Side-chain replacements in a nanobody against a fission yeast protein

The target is the mitochondrial NADH-ubiquinone oxidoreductase 24 kDa subunit homolog C11E3.12 from Schizosaccharomyces pombe.

Target sequence: MKPIRFFKPENLQLAKAILARYPLRFQSAALVPLLDLAQRQHGTWIPPTAMYEIASLAGVSIDYVHSLILAYPNDFFWRPKKPRVRICNSWMCQQAAEEQGNSNWDSQCRSVATKYGFDVENTGCLGNCFQGPAMWINDKIYGVNTKEKLVDIMEALTQKKN

Starting nanobody sequence: EVQLVESGGGLVQPGGSLRLSCAASGFTFSDYAMGWFRQAPGQEREFVALITWSGGNTDYEDSAKGRFTISRDNAKNTVYLQMNSLKPEDTGVYFCAASYGVWYDSRGYNKWGQGTQVTVSS

Structure prediction before any mutation:
């Protein structure tokens, strides 16, 4: 039986070089840079195969590796993280959109956000409904009342003009 | 077929020396860290020594430090344990083992030899 292999050959050598920086009795100190390397190789998150190989290389349990990932939720991800819009469906935000002539505002927002690669969800009141319509884009609340404003925000956040 | 085959055990007087060898086959030897474990009757396998993939780093259990030397020859797929200044408490079956990473716990080793008996008696 062959061990689970996640790292490309060049990254496996780098992983071993990282481990060599730490005492043999304290190889767990290398877990953070190893997880960073795995996430960089895979893209934006750490798959289970990487967790198993790292655990094996560093001489720690898979549970310990998983616990470390959960302890750094802003740095390490165990699922693909997509950009996200949460559209307020509160009564006040729906009324604000209708008063501005935007019947189907939710549908328009979904169309624009999806075009820029965002996942779209509905949410209840965000505490900003008096500036409505409100939405949460990634981790920031916006009062967005035109399609043009939404497009401007999406372009700034996605760097689409790259 | 994966195999680890130990040799070099035997009976020796206190203060004597033995050199254990472990020949590996059926896997890419240079990809594995290697360890030696000792087991006395009725006891669990206890860590003795380990050596990293390239041979650049080694470590030992406390009582073996200064007396035992682990080494490896990746061209010959062989790991060695030179045991000097042997004591009666060194008596036991010595196992060669392979692990993908650096492990002190026997549960981290997934390839094991059959063992070679070392007896140190006065």
């Amino acid at each position: 039986m062959k061990p689970i292999r996640f790292f490309k050959p060049e990254n496996l050598q780098l992983a071993k070089a990282i481990l060599a920086r730490y005492p043999l009795r304290f190889q767990s100190a290398a877990l953070v840079p190893l997880l960073d390397l795995a996430q960089r190789q895979h893209g934006t998150w750490i798959p289970p195969t990487a967790m198993y190989e790292i655990a094996s290389l560093a001489g720690v349990s898979i549970d310990y590796v998983h616990s470390l990932i959960l302890a750094y939720p802003n740095d390490f991800f165990w699922r693909p993280k997509k950009p996200r819009v949460r559209i307020c469906n509160s009564w006040m935000c729906q009324q604000a959109a209708e008063e501005q002539g935007n019947s189907n505002w939710d549908s328009q927002c979904r169309s624009v956000a999806t075009k820029y690669g965002f996942d779209v969800e509905n949410t209840g009141c965000l505490g900003n409904c008096f500036q409505g319509p409100a939405m949460w884009i990634n981790d920031k609340i916006y009062g967005v009342n035109t399609k043009e404003k939404l497009v401007d925000i999406m372009e700034a956040l996605t760097q689409k003009k790259n | 077929e994966v195999q680890l085959v130990e040799s070099g055990g035997g009976l020796v007087q206190p203060g004597g020396s033995l050199r254990l060898s472990c020949a590996a086959s059926g896997f890419t030897f240079s990809d594995y860290a290697m360890g030696w474990f000792r087991q006395a009757p009725g006891q669990e396998r206890e860590f003795v020594a380990l050596i990293t993939w390239s041979g650049g780093n080694t470590d030992y259990e406390d009582s073996a430090k200064g007396r035992f030397t682990i080494s490896r020859d990746n061209a010959k797929n062989t790991v060695y344990l030179q045991m000097n200044s042997l004591k009666p408490e060194d008596t036991g079956v010595y196992f060669c083992a392979a692990s993908y990473g650096v492990w002190y716990d026997s549960r981290g080793y997934n390839k094991w030899g059959q063992g070679t008996q070392v007896t140190v008696s006065s």

All structures and binding outcomes here are computed predictions, and none has been measured in an experiment.

The first candidate carries Y100W in the nanobody's CDR3 (numbering runs sequentially along each chain), and it is predicted to bind more tightly than the starting design. The tyrosine lies against target residues P3, R5, E53 and L57 and forms hydrogen bonds with R5 and E53. Tryptophan keeps the packing with P3, R5 and L57 and the hydrogen bond to E53. It gives up the bond to R5 and the packing against E53, but reaches L12 and S56 of the target. Elsewhere, binder D31 gains a backbone hydrogen bond to target K16. The larger indole probably covers this partly nonpolar patch better while still offering a donor to the glutamate. This candidate becomes the working design.

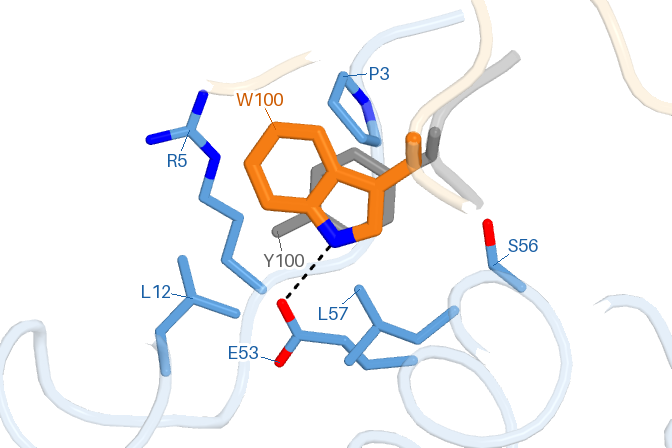
Y100W among target residues P3, R5, L12, E53, S56 and L57, with the old side chain in gray, the new one in orange and the target's residues in blue. The close-ups each come from a single predicted structure, whose polar contacts are dashed; only those that persist from model to model count as bonds in the text.

Next door, G101N is predicted to weaken binding greatly. The glycine only grazes target S56 and L57, and with asparagine in its place the nanobody has no reliable position on the target, so there are no new contacts to interpret. A glycine with so little contact can still matter, either because there is no room for a side chain or because the loop needs backbone angles that other residues adopt poorly. The working design keeps G101.

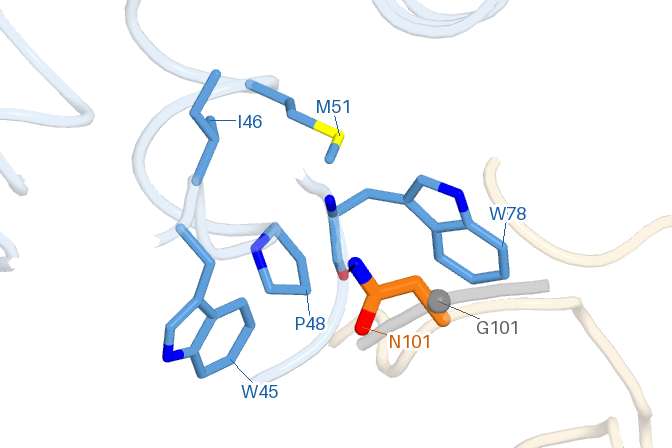
G101N, with the previous binder overlaid on the new pose and target residues W45, I46, P48, M51 and W78 drawn.

The replacement W103F, also in CDR3, is expected to reduce affinity sharply. Binder W103 donates a hydrogen bond to the backbone of target S56 and rests against S56, G59 and V60. The phenylalanine complex is too uncertain to read, but the chemistry suggests an explanation: phenylalanine has a smaller ring and no NH to donate. Being aromatic is apparently not enough here, and the tryptophan stays.

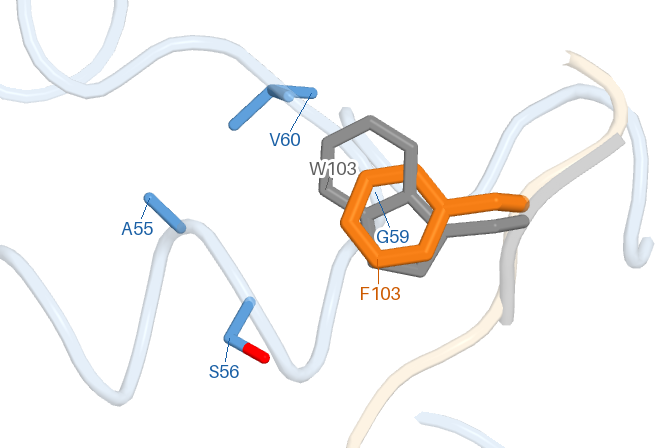
W103F beside target residues A55, S56, G59 and V60.

For V102G, the predicted effect is strongly negative. The valine side chain touches target L24 and Q27, while its backbone is hydrogen-bonded to the backbone of target L57. With glycine, no dependable binding arrangement emerges. Glycine could in principle make the same backbone bond, so the likelier causes are the lost nonpolar packing and a more flexible loop that holds the bond in place less well. The candidate is set aside.

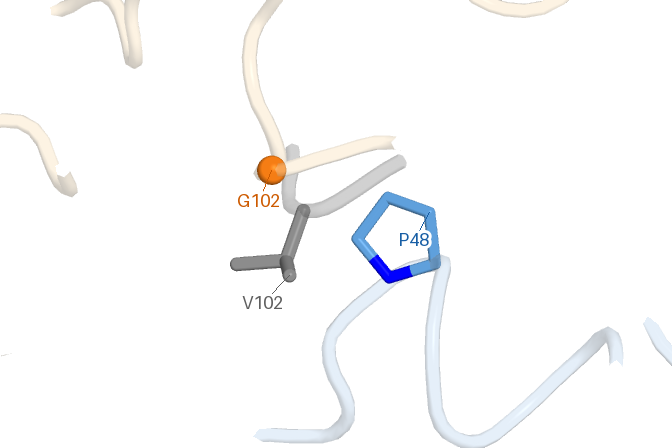
V102G and target residue P48, with the previous binder superimposed on the new pose.

With G101A, predicted binding is much reduced. Where glycine allows a light approach to target S56 and L57, alanine leaves the nanobody's placement unresolved. Alanine adds only a methyl group, so the earlier asparagine result is hard to blame on polarity alone. Both results fit a shortage of space or a backbone shape that needs glycine, and the working design is unchanged.

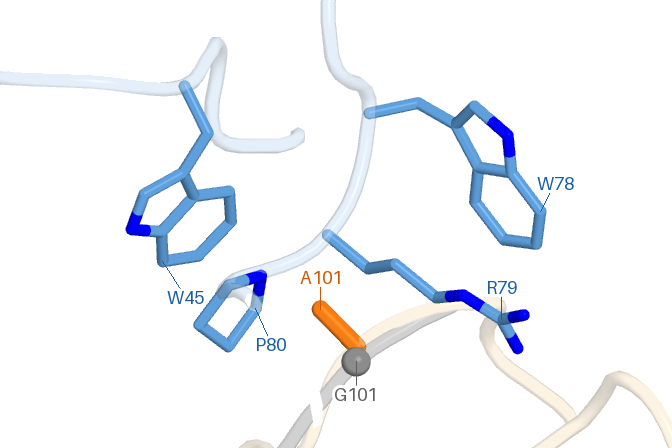
G101A, with the previous binder overlaid on the new pose near target residues W45, W78, R79 and P80.

The candidate with V102I is predicted to bind far more tightly. Isoleucine has the same partners as valine, packing against target L24 and Q27 and keeping the backbone hydrogen bond with L57. Elsewhere, binder K65 no longer sits close to target R25, which removes a pairing of like charges. The extra carbon may fill the space beside L24 more snugly, which would agree with the result for glycine, and the eased repulsion may help. Still, the contacts alone do not explain so large a gain. I102 joins W100 in the working design.

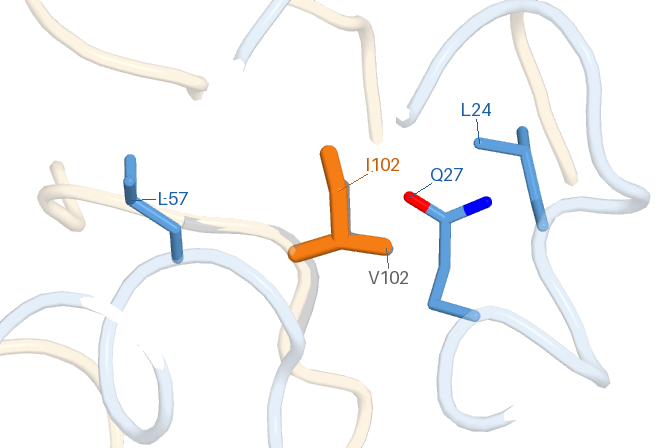
V102I with target residues L24, Q27 and L57.

In CDR2, W53M is predicted to weaken binding severely. The tryptophan lies against target K16, whereas the methionine variant cannot be placed with any certainty. A broad aromatic face suits lysine, since it can cover the aliphatic stem and interact favorably with the charged tip. A thin, flexible methionine probably cannot stand in for that, despite being hydrophobic. W53 is retained.

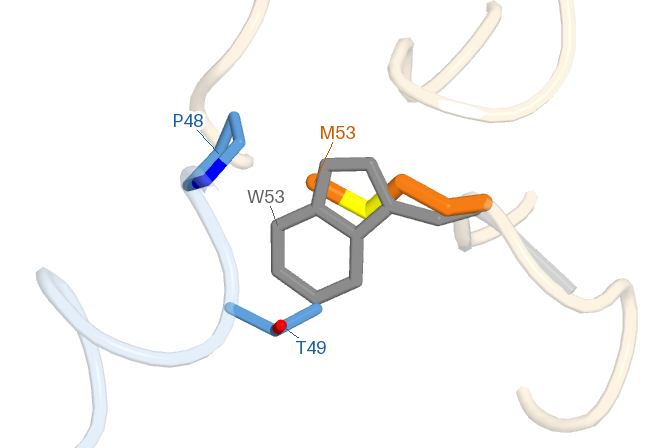
W53M and target residues P48 and T49, with the previous binder superimposed on the new pose.

Another candidate combines Y32M in CDR1 with W100I in CDR3, and it is predicted to bind far more weakly. In the working design, Y32 only brushes target P3 and R5, while W100 packs against P3, R5, L12 and L57 and is hydrogen-bonded to E53. Neither new side chain has contacts that can be trusted. Isoleucine lacks both the reach and the donor of the indole, which makes W100I a natural suspect, but the two replacements are not tested separately. Neither is carried forward.

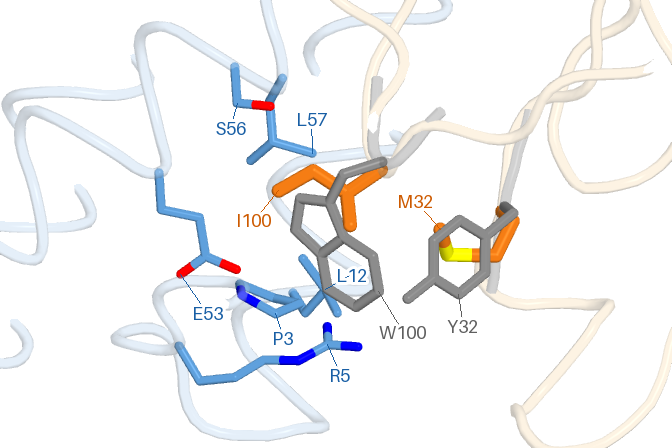
W100I and Y32M with target residues P3, R5, L12, E53, S56 and L57.

Pairing Y32M with N57V in CDR2 also has a large negative predicted effect. Binder N57 sits against target L24 and Y32 is at the fringe of P3 and R5, and once both are replaced the complex is poorly defined. Valine might seem a good neighbor for leucine, so the old contacts offer no clear explanation. Y32M is common to this candidate and the previous one and may itself be harmful, although its partners could equally be responsible. The working design stays as it is.

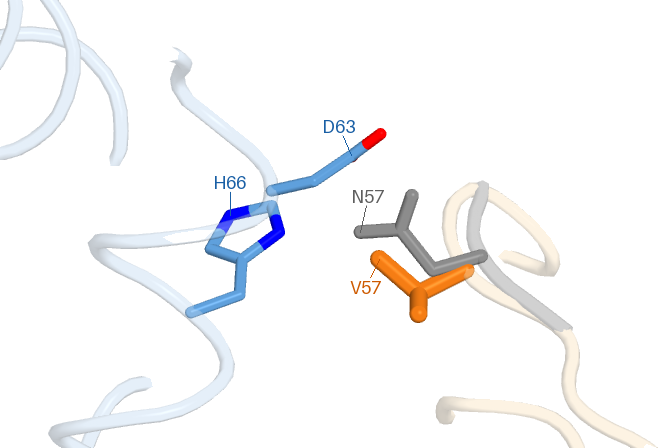
N57V, with the previous binder overlaid on the new pose and target residues D63 and H66 drawn.

Together, Y32W in CDR1 and K111Y in CDR3 are expected to enhance affinity. Tryptophan at 32 packs against target P3, which the tyrosine only skims. Binder K111 has no consistent partner, whereas tyrosine there lies against target M1, and the neighboring binder residue N110 gains a hydrogen bond between its backbone and that of M1. Meanwhile, binder Y104 loses its contact with target L24. Both new rings meet nonpolar residues at the target's N terminus, which plausibly extends the interface, but the gain cannot be assigned to either alone. Both enter the working design.

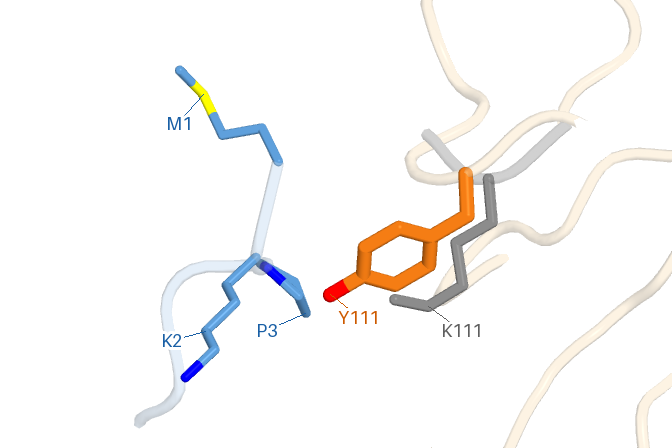
K111Y beside target residues M1, K2 and P3.

On this background, G101I leaves predicted binding greatly reduced. The glycine still makes only glancing contact with target S56 and L57, and the isoleucine variant finds no convincing fit. A polar, a small and now a bulky branched side chain all give the same result, which supports the inference that this part of the loop needs a residue with no side chain. G101 remains.

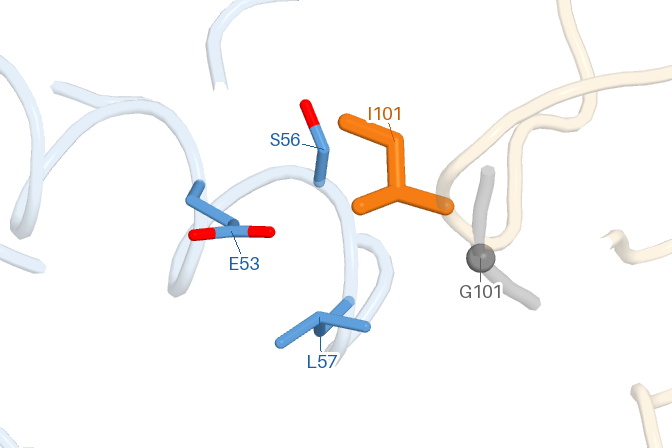
G101I with target residues E53, S56 and L57.

The CDR2 replacement D59K is expected to reduce affinity by a wide margin. The aspartate forms a salt bridge with target R25, and with lysine there the prediction no longer settles on a complex. Reversing the charge removes an attraction and would put a positive group beside the arginine, which is the most likely explanation. The working design keeps its aspartate.

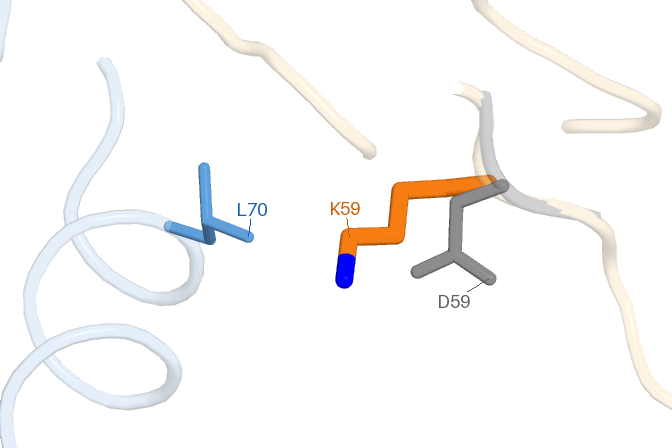
D59K and target residue L70, with the previous binder superimposed on the new pose.

A candidate carrying W32Y and W53R is predicted to bind much more weakly. It gives up the tryptophans that lie against target P3 and K16, and the positions of the new side chains are uncertain. Tyrosine at 32 is compatible with a well-defined interface in earlier designs, so suspicion falls more on arginine at 53, which would bring a positive charge toward K16. A need for an aromatic ring there would also fit W53M, although this pair does not isolate the cause. Both tryptophans stay.

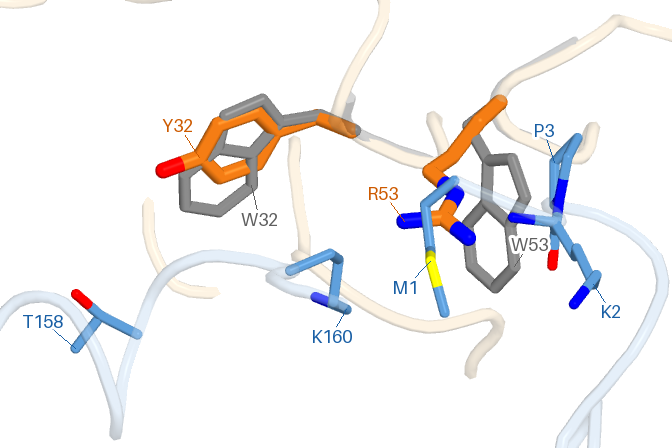
W53R and W32Y, with the previous binder overlaid on the new pose and target residues M1, K2, P3, T158 and K160 drawn.

Back in CDR3, Y104W is predicted to weaken binding. The tyrosine packs against target R25, and tryptophan touches both R25 and L24, while binder D31 gains a salt bridge with target K16. Against that, binder Y60 loses its backbone hydrogen bond to R25, I102 loses contact with target Q27, and Y111 comes away from target M1. The positive charge of binder K65 also moves close to R25 again. The larger ring seems to shift how the nanobody sits, costing more across the interface than it adds locally, so Y104 is kept.

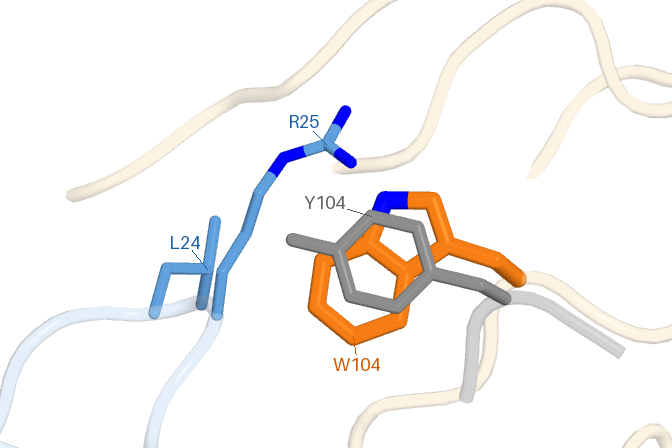
Y104W beside target residues L24 and R25.

The best design overall carries Y32W, Y100W, V102I and K111Y. Its interface is modelled with confidence, and it is predicted to bind far more tightly than the starting nanobody.

Final sequence: EVQLVESGGGLVQPGGSLRLSCAASGFTFSDWAMGWFRQAPGQEREFVALITWSGGNTDYEDSAKGRFTISRDNAKNTVYLQMNSLKPEDTGVYFCAASWGIWYDSRGYNYWGQGTQVTVSS

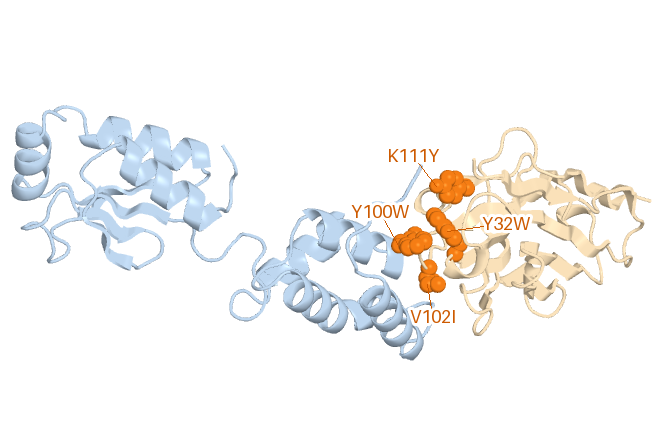
The whole final complex, with the target in pale blue, the binder in pale orange and the side chains that differ from the start as orange spheres.

For this target, the predictions favor an interface built around binder positions 100 to 103. Position 100 does best with tryptophan, which covers target P3, R5, L12 and L57 and donates a hydrogen bond to E53. Glycine is preferred at 101 over everything tried. At 102, a branched hydrophobic side chain, isoleucine more than valine, meets target L24 and Q27 while the backbone pairs with L57. Tryptophan at 103 supplies both a donor for the target's S56 backbone and a broad surface for G59 and V60.

Around that core, the predictions favor tryptophan at binder position 53 against target K16, a negative charge at 59 facing target R25, and tyrosine at 104 alongside the same arginine. Binder W32 and Y111, supported only as a pair, add aromatic packing at the target's N terminus. The changes to avoid, on these predictions, are adding a side chain at 101, removing the one at 102, trading the tryptophans at 53 or 103 for smaller residues, placing positive charge opposite R25, and enlarging 104 at the expense of contacts elsewhere.